Researcher: The target is bacterial holo-[acyl-carrier-protein] synthase: MILGIGTDLVEIQRIRDSIAKGNRLARRILTPAEQSYVEEKQDPAPFIAARFAAKEAILKALGTGLADGINWTDMEIQRDAKGAPSVHLSGRAAEIATTKGVQTIHISLSHTRNQALAFALAEGNPPQ

The starting nanobody, numbered sequentially rather than by an antibody scheme, is: EVQLVESGGGLVQAGGSLRLSCVASGINVDDHILAWYRQPPGNERDWVATIIEELTTYADSVKGRFTVSRDNAKNTLYLQMNSLEPEDTATYYCWDHDNQIWGQGTLVTVSS

Backbone model:
Amino acid sequence: MILGIGTDLVEIQRIRDSIAKGNRLARRILTPAEQSYVEEKQDPAPFIAARFAAKEAILKALGTGLADGINWTDMEIQRDAKGAPSVHLSGRAAEIATTKGVQTIHISLSHTRNQALAFALAEGNPPQ
Amino acid sequence: EVQLVESGGGLVQAGGSLRLSCVASGINVDDHILAWYRQPPGNERDWVATIIEELTTYADSVKGRFTVSRDNAKNTLYLQMNSLEPEDTATYYCWDHDNQIWGQGTLVTVSS
């Protein structure tokens, strides 16, 4: 059953503004694998924005946040064998998802020139 | 040592506005991931807003009504709350992700 949903919309220009001041944002939000992926791009901002939006959507779908001990790096946005985006949870995020009975998190990403959108759906069985 | 001290709470009528302040010591507010949380009476703490460098993000229930900002000269984080509703009644907390430190909270009561 559906245990939660979340969406987030990120203005790509805000990511560009943060990058222009240094690369601290990417290091705070992205795993090393994600950092390598976005650094391969001539323009990393849309890819960073999409991953930030995805992670925010996942937190909303789980009904949790950073104050529960979660870091953005507990969530790694990946691509499955068919090229569709997926998420791997680790650390505290994985513990909370398990406690809530979440078995699968589905994500979908889209963007325009100016904005990145993410949707997350948490699926599973609520604990007794 | 790191301390966060919230202020600016009080009683306000629905539709009104308040600005909360969170004065920090032991950190620079421009270097940290900071957030606002709130705890409605008899409920758990709910996330309200986060600020990371140039990025701000908001809970869906407050988006468009609340704005987080900071003043580096005063080492202070702000939460501007507009179009307040009775459901916004809560104790509001400032939180520093990097040190995992909470402020003591400031009570906001919104009456109809």

What does the site look like?

Modeller: On the target, Leu25, Phe52 and Trp72 offer a hydrophobic surface, flanked by charged residues including Arg24, Arg28, Glu56 and Lys60. The binder covers it mainly with CDR2, while CDR3 and the framework meet a target loop at Leu66 and Ala67. All structures and outcomes here are computed, and none comes from an experiment.

Researcher: The starting design is our incumbent. What happens with p.Ile52Arg in CDR2 and p.His97Val in CDR3?

Modeller: That candidate is expected to be a much weaker binder. Ile52 lies against target Leu25, Phe52 and Trp72, and His97 against target Leu66, but the variant cannot be placed reliably. Burying a charge in that hydrophobic patch is plausibly costly, though either substitution could be responsible.

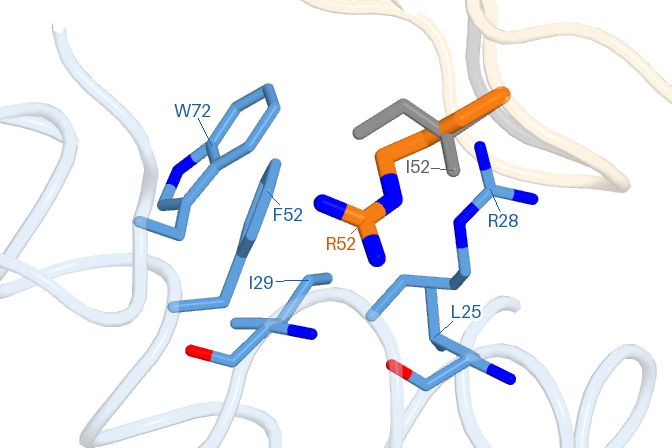
Close-up of p.Ile52Arg overlaid on the earlier pose near target Leu25, Phe52 and Trp72, with the old side chain gray, the new one orange and target residues blue. In every panel, a dashed line is a polar contact in that particular model; a bond that most other predictions lack is treated as absent in the text.

Researcher: What about p.Asp31Pro in CDR1?

Modeller: It is predicted to be helpful, and becomes the incumbent. Asp31's salt bridge to target Arg24 gives way to a hydrogen bond from the Pro31 backbone to target Arg28. Binder Ile52 loses target Phe52, and binder Glu53 loses target Leu25, so the contacts alone hardly explain the gain. Proline may favor a useful loop shape.

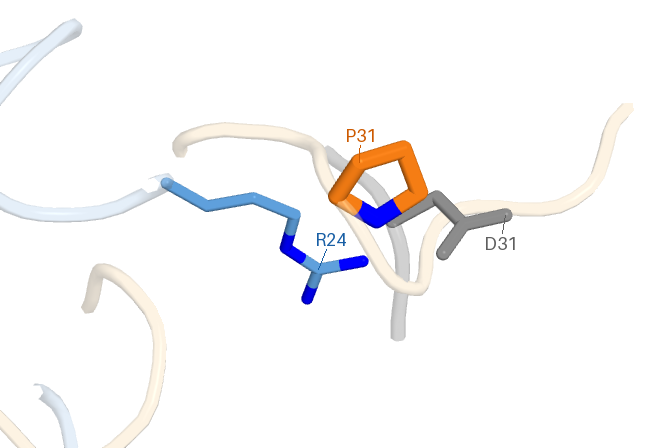
Close-up of p.Asp31Pro with target Arg24.

Researcher: And p.His97Asn?

Modeller: The modelled interface deteriorates. In the incumbent, His97 touches target Leu66 and hydrogen-bonds to target Asn71. Asparagine keeps only the Leu66 contact, while binder Trp95 loses its own contact with that leucine. The histidine ring seems to supply reach and packing that the smaller amide lacks.

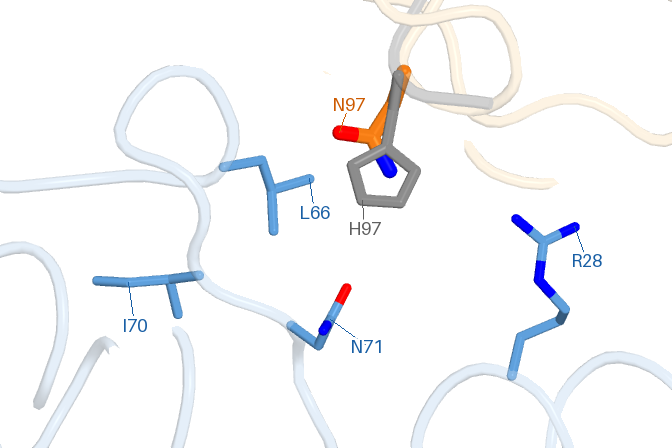
Close-up of p.His97Asn with target Leu66 and Asn71.

Researcher: How does p.Ile52Tyr fare with p.Asp98Trp in CDR3?

Modeller: The pair is expected to reduce affinity sharply. Ile52 nestles among target Leu25, Arg28 and Trp72, and Asp98 forms a salt bridge with Arg28. No dependable pose emerges for the variant. Tyrosine may crowd the patch, and tryptophan cannot replace the charge pairing, but their effects are not separable.

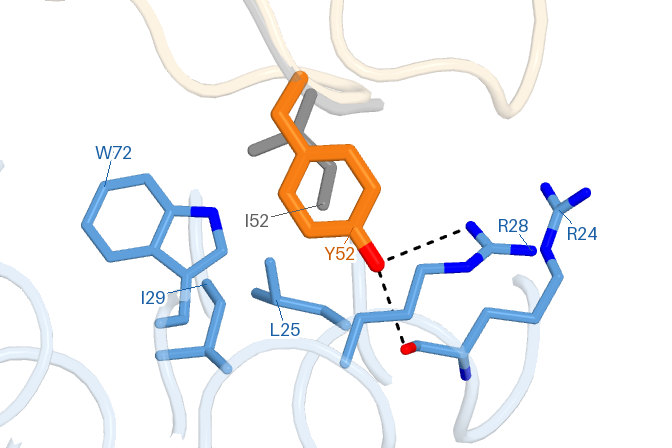
Close-up of p.Ile52Tyr with target Leu25, Arg28 and Trp72.

Researcher: Take p.Asp30Val in CDR1 with p.Tyr58Arg in CDR2.

Modeller: Together they are predicted to be very harmful. Either residue at position 30 only grazes target Arg24. Tyr58 hydrogen-bonds through its backbone to target Lys60, which Arg58 merely brushes, and binder Glu53 and Glu54 both lose target Ser18. Added positive charge may suit this basic site poorly, though the contacts only partly explain so large a loss.

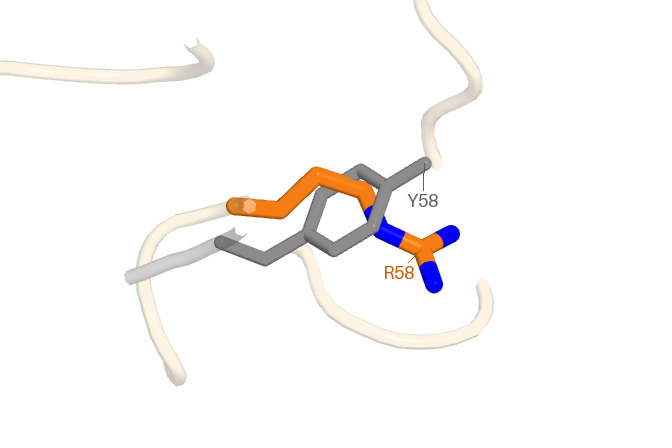
Close-up of p.Tyr58Arg, with no target residue near enough to draw.

Researcher: What about p.Ile33Leu in CDR1 with p.Asp98Glu?

Modeller: The modelled interface deteriorates badly. Leu33 keeps target Trp72 but trades Ile33's contact with target Arg28 for target Leu66. Glu98 retains the salt bridge to Arg28. Elsewhere, binder Glu53 loses its bridge to target Arg24, and binder His97 its bond to target Asn71. Side-chain shape seems to matter even when the chemistry is conserved.

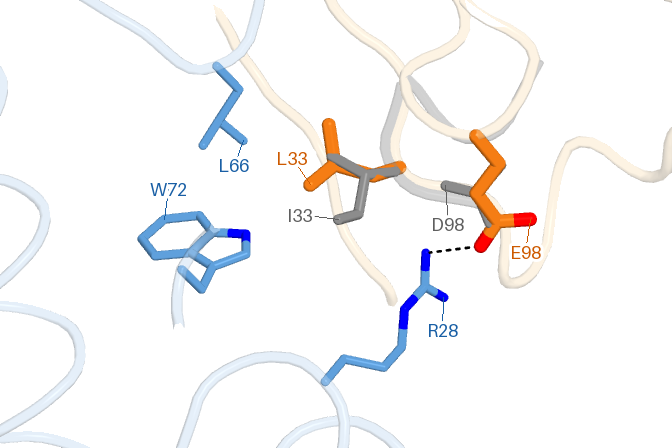
Close-up of p.Ile33Leu and p.Asp98Glu with target Arg28, Leu66 and Trp72.

Researcher: Suppose p.Thr57Asn in CDR2 accompanies p.His97Asn.

Modeller: A far weaker binder is expected. Thr57 hydrogen-bonds to target Glu56 and rests against target Phe52. Asn57 keeps Glu56 and adds a bond to target Asp8, but leaves Phe52. Asn97 again lacks the bond to target Asn71. The setback exceeds that of p.His97Asn alone, suggesting that replacing threonine carries its own cost.

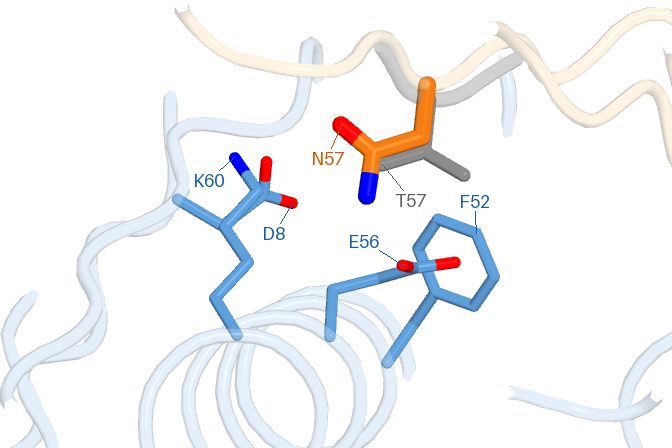
Close-up of p.Thr57Asn with target Asp8, Phe52 and Glu56.

Researcher: And p.Ile33Glu with p.Thr57Gln?

Modeller: This is predicted to be strongly harmful. Glu33 hydrogen-bonds to target Trp72 but gives up Ile33's contact with target Arg28. Gln57 still touches target Phe52 and Glu56, yet its hydrogen bond moves from Glu56 to target Asp8. Binder His97 also loses its bond to target Asn71. The new polar contacts apparently cannot replace the fit of the branched side chains.

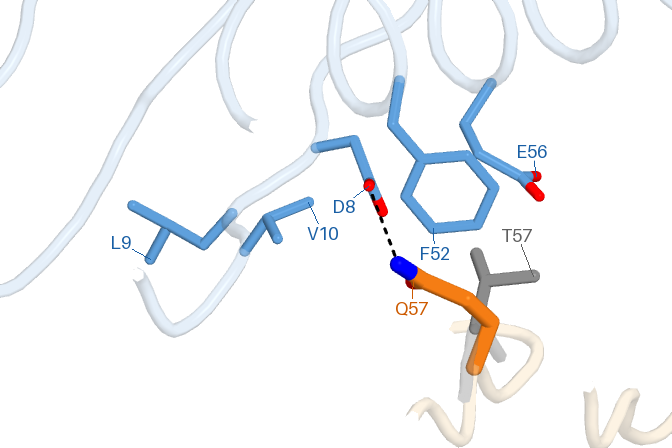
Close-up of p.Thr57Gln with target Asp8, Phe52 and Glu56.

Researcher: How about p.Pro31Glu with p.Ile33Val?

Modeller: These are expected to enhance affinity, and both pass into the new incumbent. Glu31 keeps the backbone bond to target Arg28 and adds contact with target Arg24, so proline is not essential for that bond. Val33 preserves isoleucine's contacts with target Arg28 and Trp72, and binder Glu53 regains target Leu25. Either substitution could account for the gain.

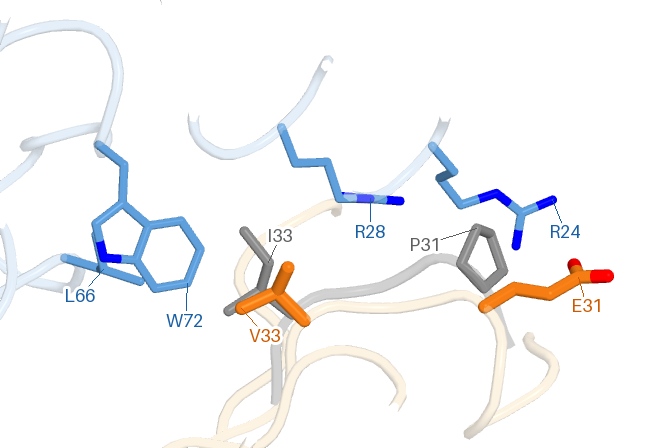
Close-up of p.Pro31Glu and p.Ile33Val with target Arg24, Arg28 and Trp72.

Researcher: What do p.Asp30Gln and p.Glu53Arg do?

Modeller: They are expected to make a weaker binder. Gln30 loses aspartate's faint contact with target Arg24. In CDR2, Glu53 hydrogen-bonds to target Ser18 and touches target Leu25, whereas Arg53 does neither and brings positive charge close to Arg24. Repulsion is a plausible cause, although binder Glu31 gains a salt bridge to that same arginine.

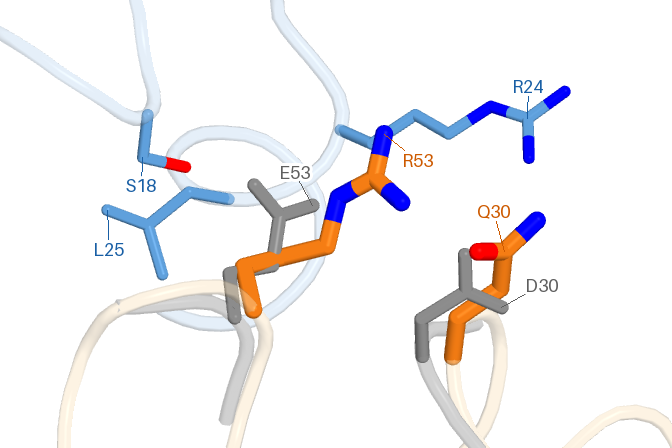
Close-up of p.Asp30Gln and p.Glu53Arg with target Ser18, Arg24 and Leu25.

Researcher: Consider p.Val33Tyr with p.Leu55Tyr in CDR2.

Modeller: The combination is predicted to be severely harmful. Val33 sits against target Arg28 and Trp72, while Leu55 fits among target Arg14, Ile15, Leu25 and Phe52. With the tyrosines, the binder's placement is uncertain. One or both rings may be too bulky for these spaces.

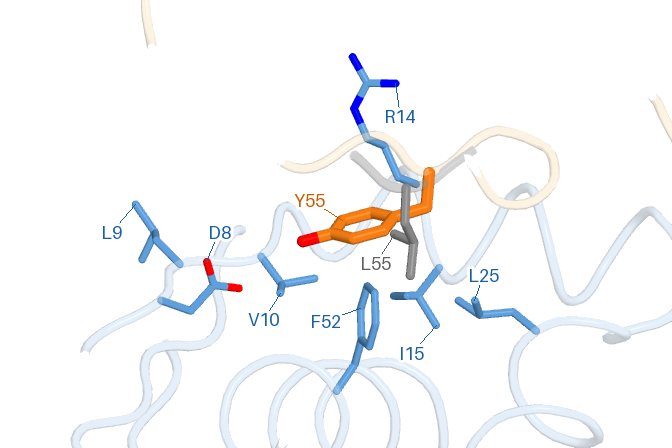
Close-up of p.Leu55Tyr with target Arg14, Ile15, Leu25 and Phe52.

Researcher: What if p.Thr57Asn is paired with p.His97Gln?

Modeller: The modelled interface deteriorates greatly. Asn57 again gains target Asp8 and loses target Phe52. Gln97 stays against target Leu66, but hydrogen-bonds to target Trp72 instead of Asn71, and binder Val33 and Thr50 both lose Trp72. Disturbed packing around the target's aromatic rings may outweigh the new bonds.

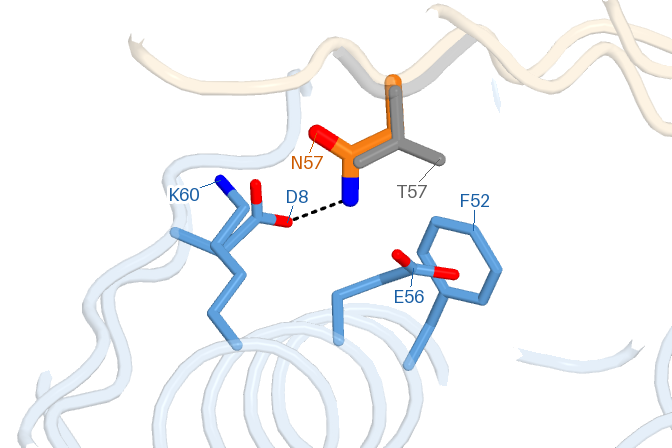
Close-up of p.Thr57Asn with target Asp8, Phe52 and Glu56.

Researcher: And p.Ile52Val with p.Asn99Ser in CDR3?

Modeller: This candidate is expected to be a stronger binder and becomes the incumbent, with both substitutions. Val52 retains target Leu25, Phe52 and Trp72, dropping only isoleucine's contact with target Arg28. Neither residue at position 99 touches the target consistently. Valine may fit more comfortably, but no added contact explains the gain, and serine could act indirectly.

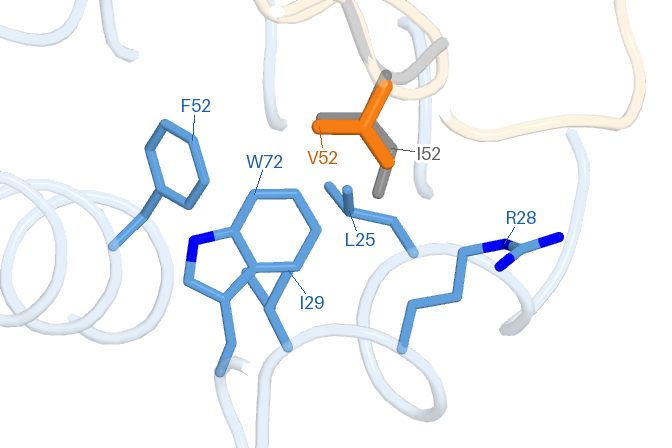
Close-up of p.Ile52Val with target Leu25, Arg28, Phe52 and Trp72.

Researcher: What about p.Thr50Gly and p.Val52Phe, both in CDR2?

Modeller: A large reduction in affinity is expected. Glycine removes Thr50's contact with target Trp72. The binder's new phenylalanine keeps target Leu25 and Trp72 and reaches target Arg24 and Arg28, but loses the target's Phe52. Binder Glu31 also loses its backbone bond to Arg28, and binder Trp47 leaves target Lys60. The ring may displace its neighbors, while glycine may leave a gap.

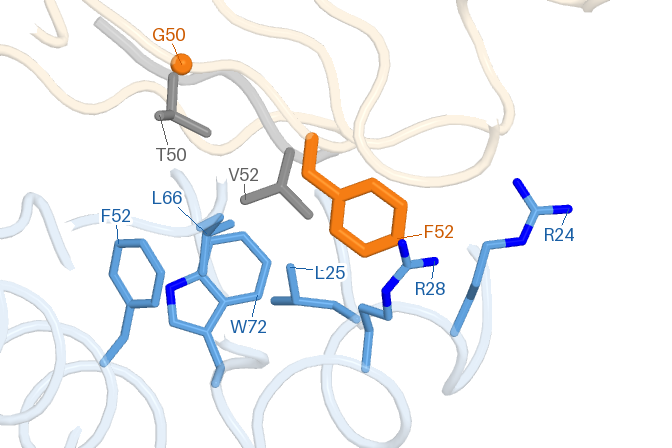
Close-up of p.Thr50Gly and p.Val52Phe with target Arg24, Arg28, Phe52 and Trp72.

Researcher: How does p.Glu53Lys do with p.Leu55Met?

Modeller: The pair is predicted to be highly harmful. In the incumbent, Glu53 forms a salt bridge with target Arg24, and Leu55 occupies the pocket by target Ile15, Leu25 and Phe52. The variant has no trustworthy pose. Lysine could repel Arg24, and flexible methionine may fit less well than leucine, but neither effect is isolated.

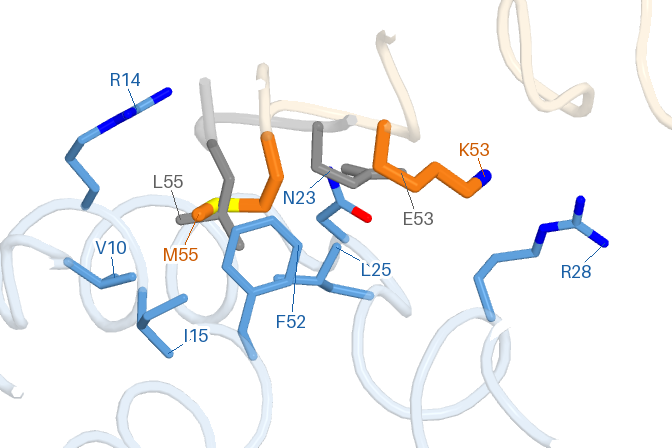
Close-up of p.Glu53Lys and p.Leu55Met with target Ile15, Leu25 and Phe52.

Researcher: And p.Leu55Gln with p.Trp95Tyr in CDR3?

Modeller: The modelled interface deteriorates markedly. Leu55's pocket contacts vanish, as do Trp95's contacts with target Leu66 and Ala67. The binder adopts a different pose, in which neither new residue holds a lasting contact. Making two separate hydrophobic anchors more polar probably undermines the original arrangement.

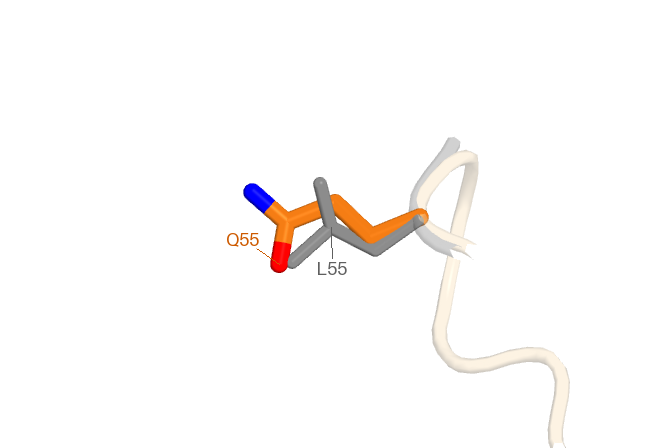
Close-up of p.Leu55Gln with the old binder overlaid on the new pose and no target residue near enough to draw.

Researcher: Which design comes out best overall?

Modeller: The one carrying p.Asp31Glu, reached by way of proline, with p.Ile33Val, p.Ile52Val and p.Asn99Ser. It is expected to be a much stronger binder than the start, and its interface is predicted with confidence.

Its sequence is: EVQLVESGGGLVQAGGSLRLSCVASGINVDEHVLAWYRQPPGNERDWVATIVEELTTYADSVKGRFTVSRDNAKNTLYLQMNSLEPEDTATYYCWDHDSQIWGQGTLVTVSS

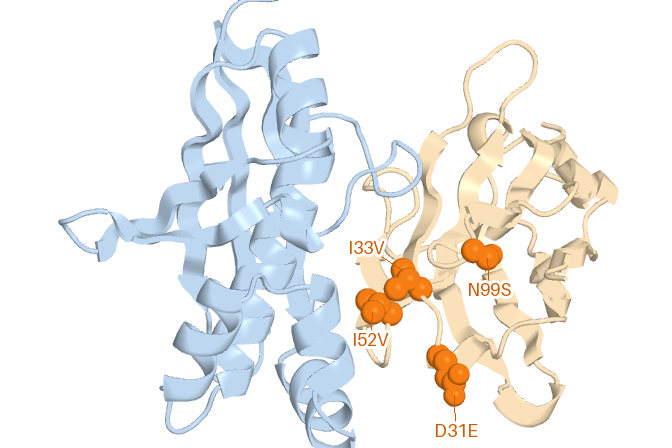
The final complex, with the target pale blue, the binder pale orange and side chains that differ from the start as orange spheres.

Researcher: What does this target want from a binder?

Modeller: The predictions favor compact, branched hydrophobic side chains at the center: binder Val33 and Val52 against target Trp72, and Leu55 beside target Ile15, Leu25 and Phe52. Binder Thr57 bonds to target Glu56, and His97 to target Asn71. Binder Tyr37, Trp95 and Trp102 provide aromatic cover for the target loop around Ala67.

Around that core, they favor acidic side chains. Binder Glu53, Glu54, Asp60 and Asp98 pair with target Arg24, Lys21, Lys60 and Arg28, respectively, and the backbone at binder position 31 also holds Arg28.

They disfavor bulky rings or charges at binder positions 33 and 52, positive charge at 53, amides at 57 and 97, and replacing Leu55. Most of that evidence comes from paired substitutions, so the pattern is firmer than the verdict on any single residue.